Interviewer: The binder, a nanobody, covers two helical stretches and neighboring loops of a Helicobacter DUF3343 domain-containing protein.

The target sequence is: MIKGYVLVFTTSSAFESEAILKDLGITIKLVPTPREFSSDCGISVYFEASKEEFDIIPNALNSAKIEYEIKKI

The starting nanobody is: QVQLQESGGGLVQAGGSLRLSCAGSGRTGSIILIAWFRQAPGKEREFVSSIQFGPDPIVYRDSVKGRFTIARDNAANAVYLQMNSLKPEDTAVYYCAAKLPGATGFYWGQGTQVTVSS

Backbone model:
Amino acid sequence: MIKGYVLVFTTSSAFESEAILKDLGITIKLVPTPREFSSDCGISVYFEASKEEFDIIPNALNSAKIEYEIKKI
Amino acid sequence: QVQLQESGGGLVQAGGSLRLSCAGSGRTGSIILIAWFRQAPGKEREFVSSIQFGPDPIVYRDSVKGRFTIARDNAANAVYLQMNSLKPEDTAVYYCAAKLPGATGFYWGQGTQVTVSS
């Protein structure tokens, strides 16, 4: 199980990322960005994913042309 | 509960084409997404493409975009991966996988070997 955050640069990208990952059936939650991470946006998408689910995340976000950073924990 | 069977693999020369099929049986009505993954010898399994059951989207790994096309045939209860302009680096066992709502894992097919000779 891989846990982490999708960090984004705008609020609209946070909501769009949430919708994309939710539609993929990945366990997610929209949360305040943890203070230890640098981000232009105060909202991030927390996720819990299998290794295979995780491999889809960057491909799906890239396909939607979202600017993001992924931080695994 | 859900069974998947891949077919269509084989040996092909570089530049050639193959069409993989993923036929589903069992309780397939709840599937939200079908994905193709591949695994080359000595490498980790990697995502290739996915199609959601519903209004889009289709997702491709960048390295196959423009060469591979994923499509769904609801009447046949099947998903296809058309692979064109094949390269030796596409050589792998290709797996189809189904995701159901609320599950963190996938139901996997047995895999089909694709070998692209130079």

What does that surface offer?

Designer: Hydrophobic Leu24 and Ile56 lie among the target's charged Asp23, Lys51, Glu52, Glu53 and Asp55. Numbering is sequential along each chain, without an antibody scheme. All structures and binding effects here are model predictions, and experiments might disagree.

Interviewer: Each trial alters the parent, the best nanobody so far. What does I32V do in CDR1?

Designer: Binder Ile32 grazes target Asp23, Leu24 and Gly25. Predicted binding is weaker. Valine keeps no steady contact, perhaps because it is shorter.

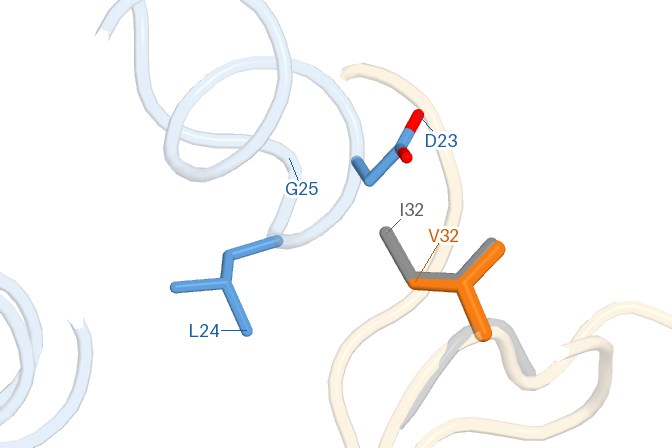
I32V beside target Asp23, Leu24 and Gly25, with the old side chain gray, the new orange and the target blue. Dashes in these pictures mark polar contacts in a single prediction; the text counts only contacts that most of the models share.

Interviewer: What about I32L, L33D and V59I?

Designer: Beside the lightly engaged Ile32, binder Leu33 rests on target Leu24, while CDR2's Val59 meets target Asn59 and Ala60. The combination is expected to reduce affinity greatly. Asp33 only skims the surface, and binder Asp56 approaches target Asp23, suggesting lost packing plus charge repulsion.

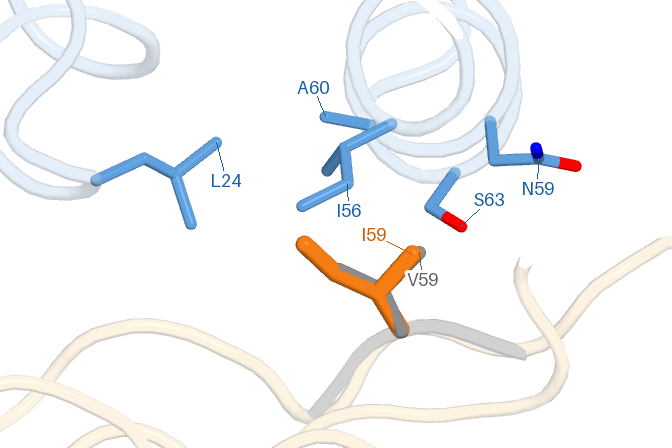
V59I near target Leu24, Asn59 and Ala60.

Interviewer: And L33I, K99M and F106S?

Designer: Leu33 contacts target Leu24. In CDR3, Lys99 forms a salt bridge with target Glu53, and Phe106 lies against Glu52 and Glu53. This is a far poorer predicted binder. No reliable arrangement emerges, so blaming the lost charge or ring is guesswork.

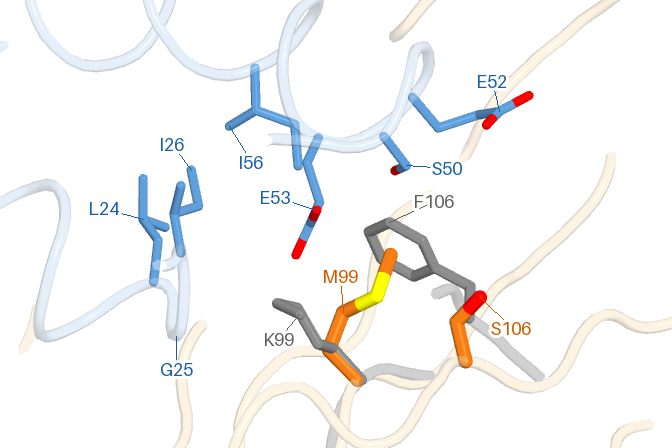
K99M and F106S overlaid on the parent's pose, near target Glu52 and Glu53.

Interviewer: Suppose L33I comes with V59N and K99R?

Designer: The original residues reach target Leu24, Asn59, Ala60 and Glu53, among others. Predicted binding is much weaker. Arginine preserves the charge, but the binder's placement is too uncertain to identify a cause.

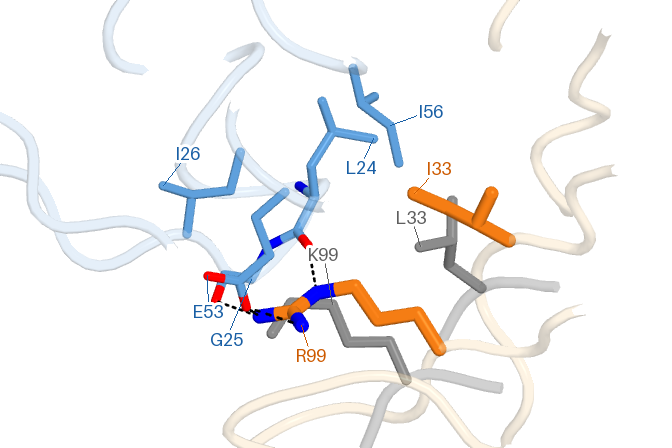
K99R and L33I near target Leu24, Gly25 and Glu53.

Interviewer: How do I32V, I58A and F106H fare?

Designer: Ile32 brushes the target around Leu24, Ile58 brushes its Ser63, and Phe106 covers its Glu52 and Glu53. The set is predicted to destabilize the complex severely, leaving no dependable structure to explain why.

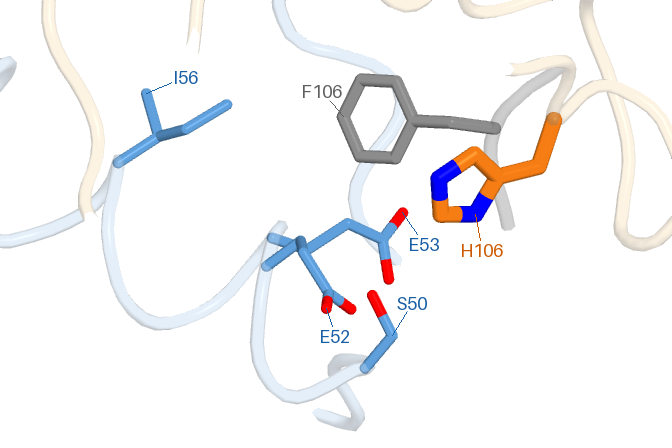
F106H overlaid on the parent's pose, near target Glu52 and Glu53.

Interviewer: What about F106Y alone?

Designer: This adds a hydroxyl to the ring against target Glu52 and Glu53. It is expected to reduce affinity. Tyrosine keeps both contacts, but binder Lys99 loses its packing against Glu53, so the hydroxyl may disturb that neighbor.

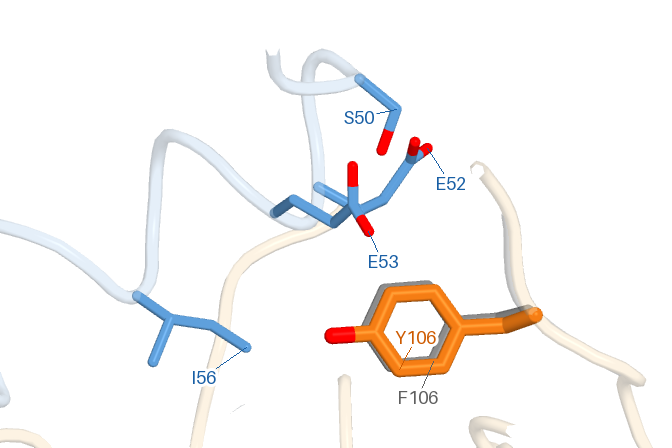
F106Y beside target Glu52 and Glu53.

Interviewer: And L33M with I58L?

Designer: Leu33 sits on target Leu24, and Ile58 just reaches Ser63. Predicted binding is about unchanged, so the parent stays. Met33 shifts to target Ile56, possibly trading one hydrophobic contact for another, while Leu58 has no steady partner.

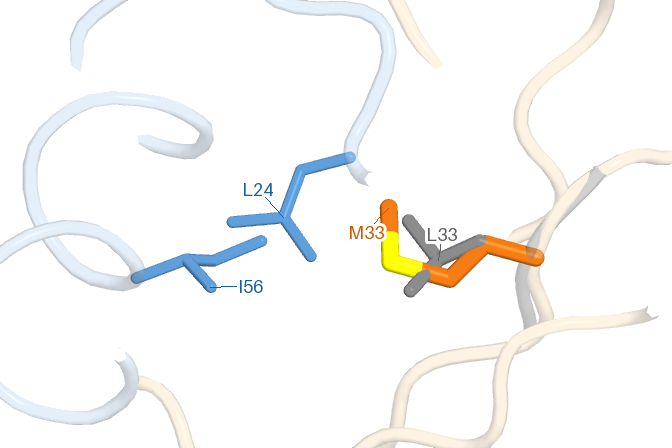
L33M with target Leu24 and Ile56.

Interviewer: What happens with I32V, Q52V and P57R?

Designer: Ile32 touches the target lightly. In CDR2, Gln52 leans on target Leu24, and Pro57 makes no lasting contact. This is a better predicted binder and becomes the parent. Val52 lies against target Asp23, and Arg57 forms a salt bridge with it. That charge pairing plausibly helps, though no substitution can be credited alone.

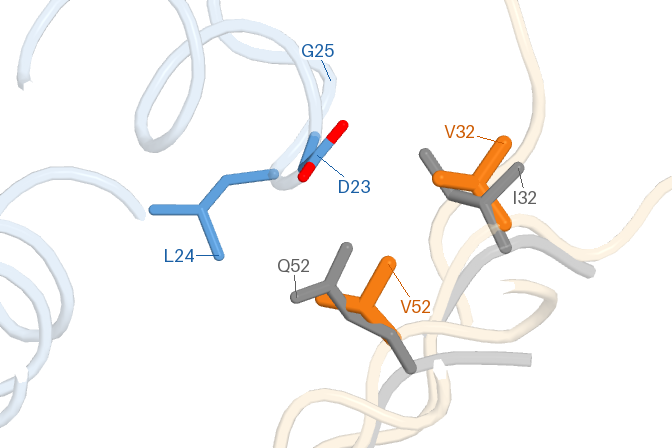
Q52V and I32V near target Asp23, Leu24 and Gly25.

Interviewer: From there, V52R?

Designer: Val52 contacts target Asp23. The substitution is predicted to destabilize the complex. Arginine keeps the contact and hydrogen-bonds to Asp23's backbone, so the contacts don't explain the loss.

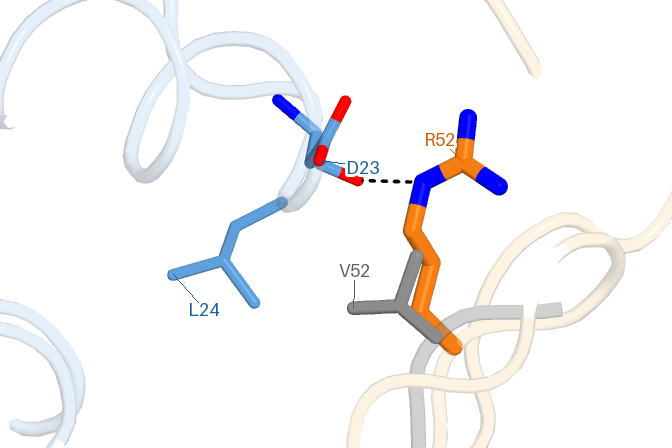
V52R beside target Asp23 and Leu24.

Interviewer: What about V52K with V59F?

Designer: Val52 meets target Asp23, and Val59 meets Asn59 and Ala60. Predicted binding is far weaker. Lys52 stays on Asp23, while Phe59 exchanges target Asn59 for Leu24. The ring may be too bulky there.

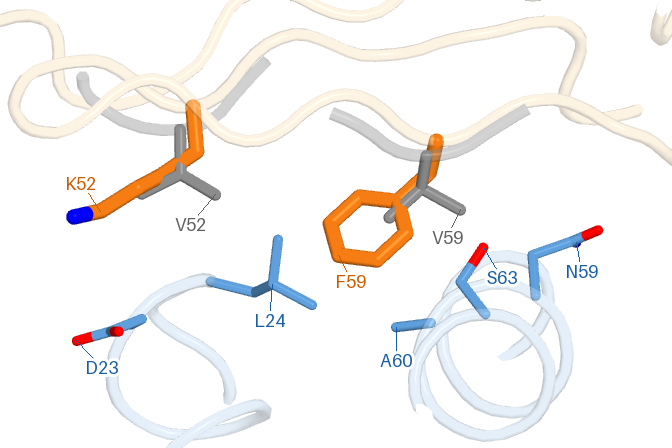
V59F and V52K near target Asp23, Leu24, Asn59 and Ala60.

Interviewer: And T104I in CDR3?

Designer: Thr104 only grazes target Met1. The substitution is expected to enhance affinity and is carried forward. Isoleucine nestles against target Met1, Glu48, Ala49 and Ser50, and binder Lys99 regains packing on Glu53. The larger, nonpolar side chain probably buries surface that threonine leaves open.

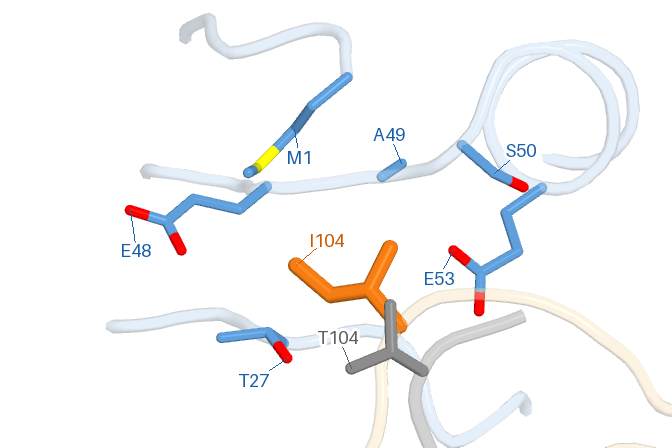
T104I among target Met1, Glu48, Ala49 and Ser50.

Interviewer: What does L33R do?

Designer: Leu33 rests on target Leu24. Arginine makes a much poorer predicted binder, with no trustworthy placement. A long, charged side chain probably fits badly against this hydrophobic spot.

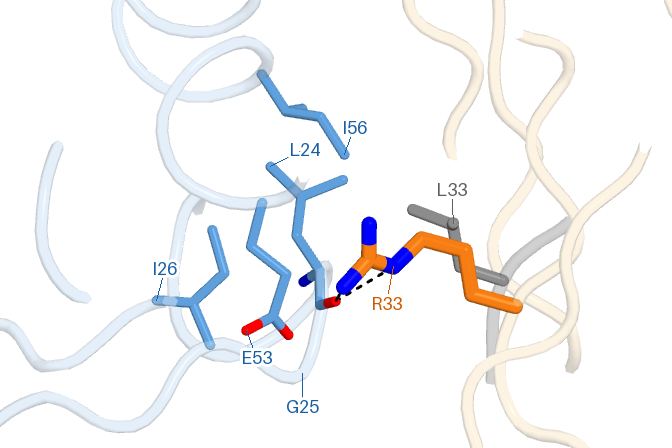
L33R near target Leu24, Glu53 and Ile56.

Interviewer: How about V52I, P55S and F106D?

Designer: Val52 and, faintly, Pro55 touch target Asp23, while Phe106 spans Glu52, Glu53 and Ile56. Expected affinity drops sharply. Ser55 hydrogen-bonds to Asp23, but Asp106 puts negative charge beside target Glu53, and binder Ile104 loses most of its packing. Repulsion may be displacing CDR3.

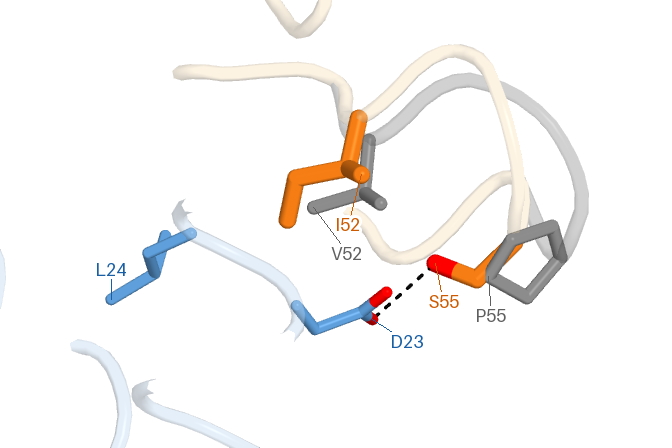
V52I and P55S beside target Asp23 and Leu24.

Interviewer: And V32I with R57W?

Designer: Val32 skims the target around Leu24, and Arg57 pairs with its Asp23. Predicted binding is similar, and the parent remains. Trp57 lies across target Ile20, Leu24 and Ala60, so hydrophobic contact may compensate for the salt bridge.

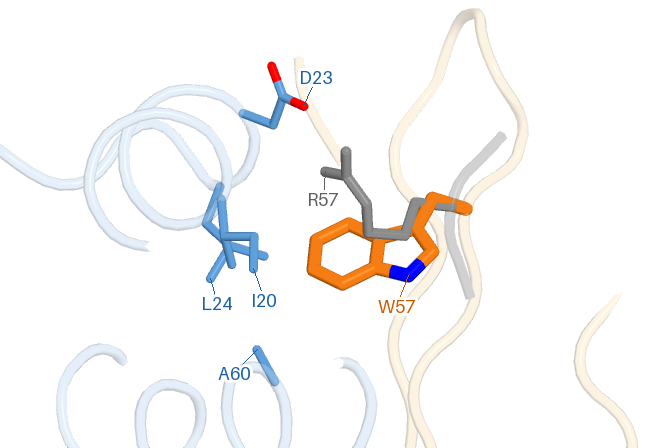
R57W among target Ile20, Asp23, Leu24 and Ala60.

Interviewer: What do V32S, L33F and V52L do together?

Designer: Val32 lightly touches target Asp23, Leu24 and Gly25, Leu33 sits on Leu24, and Val52 meets Asp23. The variant is a far poorer predicted binder. Phe33 spans target Leu24 and Ile56, and Leu52 keeps Asp23, but Ser32 has no lasting contact. In CDR3, Lys99 loses packing on target Glu53, and Ile104 on Met1 and Glu48. The rigid ring may nudge that loop aside, though any of the three substitutions could contribute.

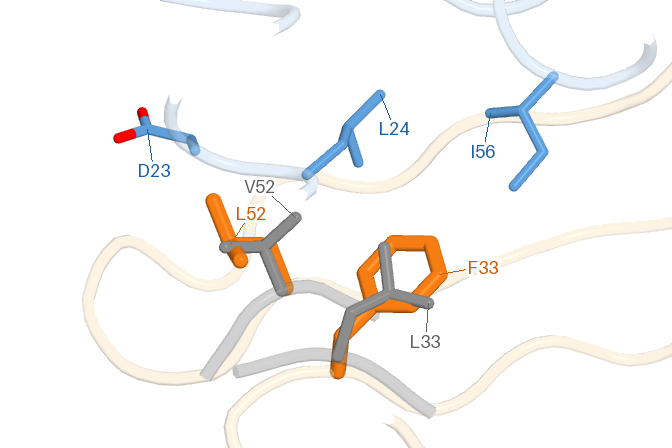
L33F and V52L near target Asp23, Leu24 and Ile56.

Interviewer: What of L33P, P55Q and R57F?

Designer: Leu33 contacts target Leu24, while Pro55 brushes Asp23 and Arg57 bridges to it. Expected affinity hardly moves, so none is kept. Pro33 holds Leu24, and Phe57 covers target Ile20 and Leu24, again suggesting that a ring can stand in for the salt bridge.

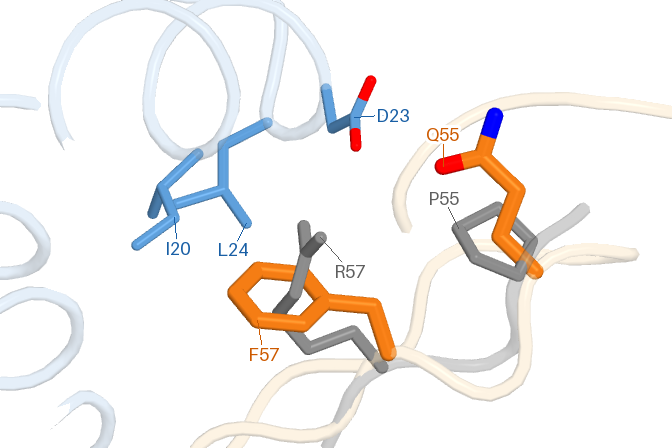
R57F and P55Q near target Ile20, Asp23 and Leu24.

Interviewer: And S50T with F106W?

Designer: The binder's Ser50, in CDR2, just reaches target Ile56, and Phe106 covers Glu52, Glu53 and Ile56. Predicted stability is about level, leaving the parent in place. Trp106 keeps Glu52 and Ile56. Binder Ile104 loses some packing, perhaps offset by gains such as Arg57 reaching target Ile20.

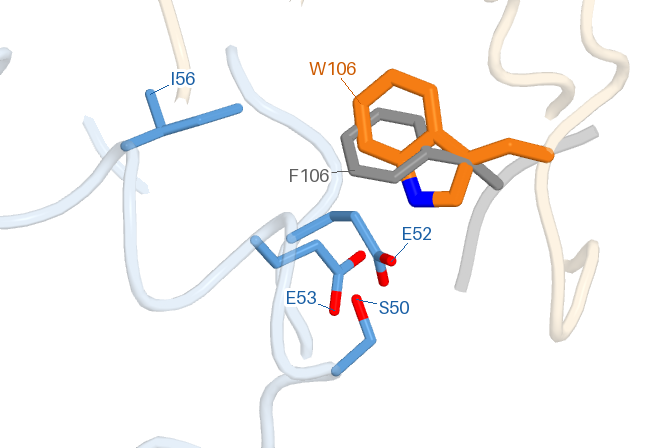
F106W beside target Glu52, Glu53 and Ile56.

Interviewer: How do L33T and F106L compare?

Designer: Leu33 lies on target Leu24, and Phe106 on Glu52, Glu53 and Ile56. The pair is predicted to stabilize the complex and joins the parent. Thr33 keeps the Leu24 contact and hydrogen-bonds to its backbone, Leu106 rests on Glu53, and binder Arg57 reaches target Ile20. Adding a hydrogen bond while retaining packing may help, but neither substitution is isolated.

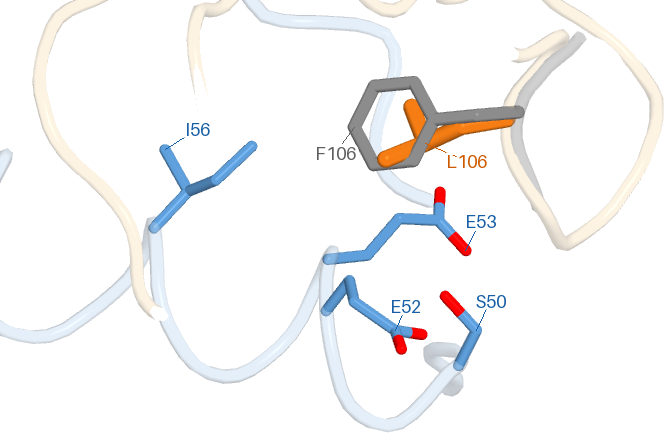
F106L near target Glu52, Glu53 and Ile56.

Interviewer: What about S50W with L106Y?

Designer: Binder Ser50 grazes target Leu24 and Ile56, and Leu106 contacts Glu53. Predicted binding is much weaker. Trp50 presses against Glu53 and Ile56, and Tyr106 stays on Glu53, but binder Thr33 loses Leu24 and Phe37 loses Ile56. The added bulk may wedge the surfaces apart.

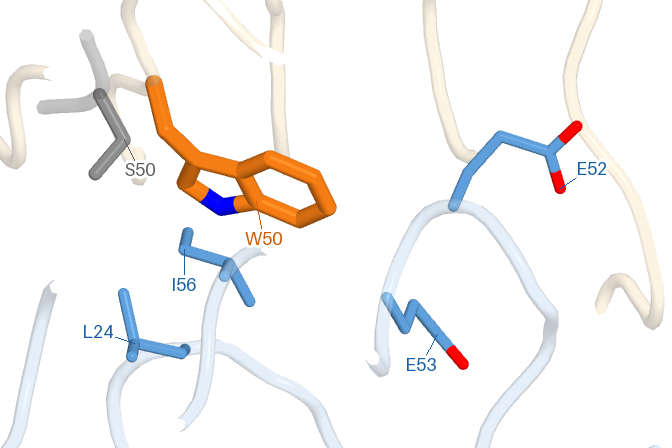
S50W among target Leu24, Glu53 and Ile56.

Interviewer: Which design is best overall?

Designer: The one carrying I32V, L33T, Q52V, P57R, T104I and F106L, a far better predicted binder than the start, with a confidently modelled interface.

Its sequence is: QVQLQESGGGLVQAGGSLRLSCAGSGRTGSIVTIAWFRQAPGKEREFVSSIVFGPDRIVYRDSVKGRFTIARDNAANAVYLQMNSLKPEDTAVYYCAAKLPGAIGLYWGQGTQVTVSS

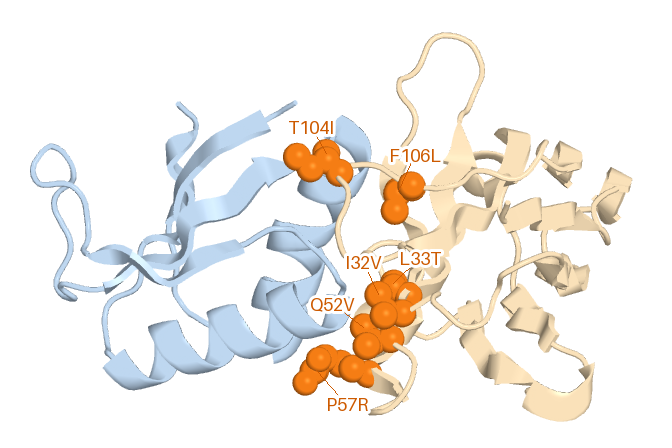
The final complex, with the target pale blue, the binder pale orange and substituted side chains as orange spheres.

Interviewer: What does this target want from a binder?

Designer: The predictions favor positive charges placed to meet its acids, with binder Lys99 at target Glu53 and Arg57 at Asp23, although aromatics at 57 do comparably in combinations. The binder's unchanged framework supports these: Phe37, Phe47 and Trp108 cover the target helix from Glu52 to Asn59, and Glu44 pairs with target Lys51.

They also favor moderately sized nonpolar side chains on the binder, namely isoleucine at 104, valine at 52 and 59, and leucine at 106 together with threonine at 33, which both packs and hydrogen-bonds. They disfavor arginine at 33 or 52 and tyrosine at 106. Combined substitutions argue less certainly against aspartate at 33 or 106, replacing Lys99, and large rings at 50 or 59.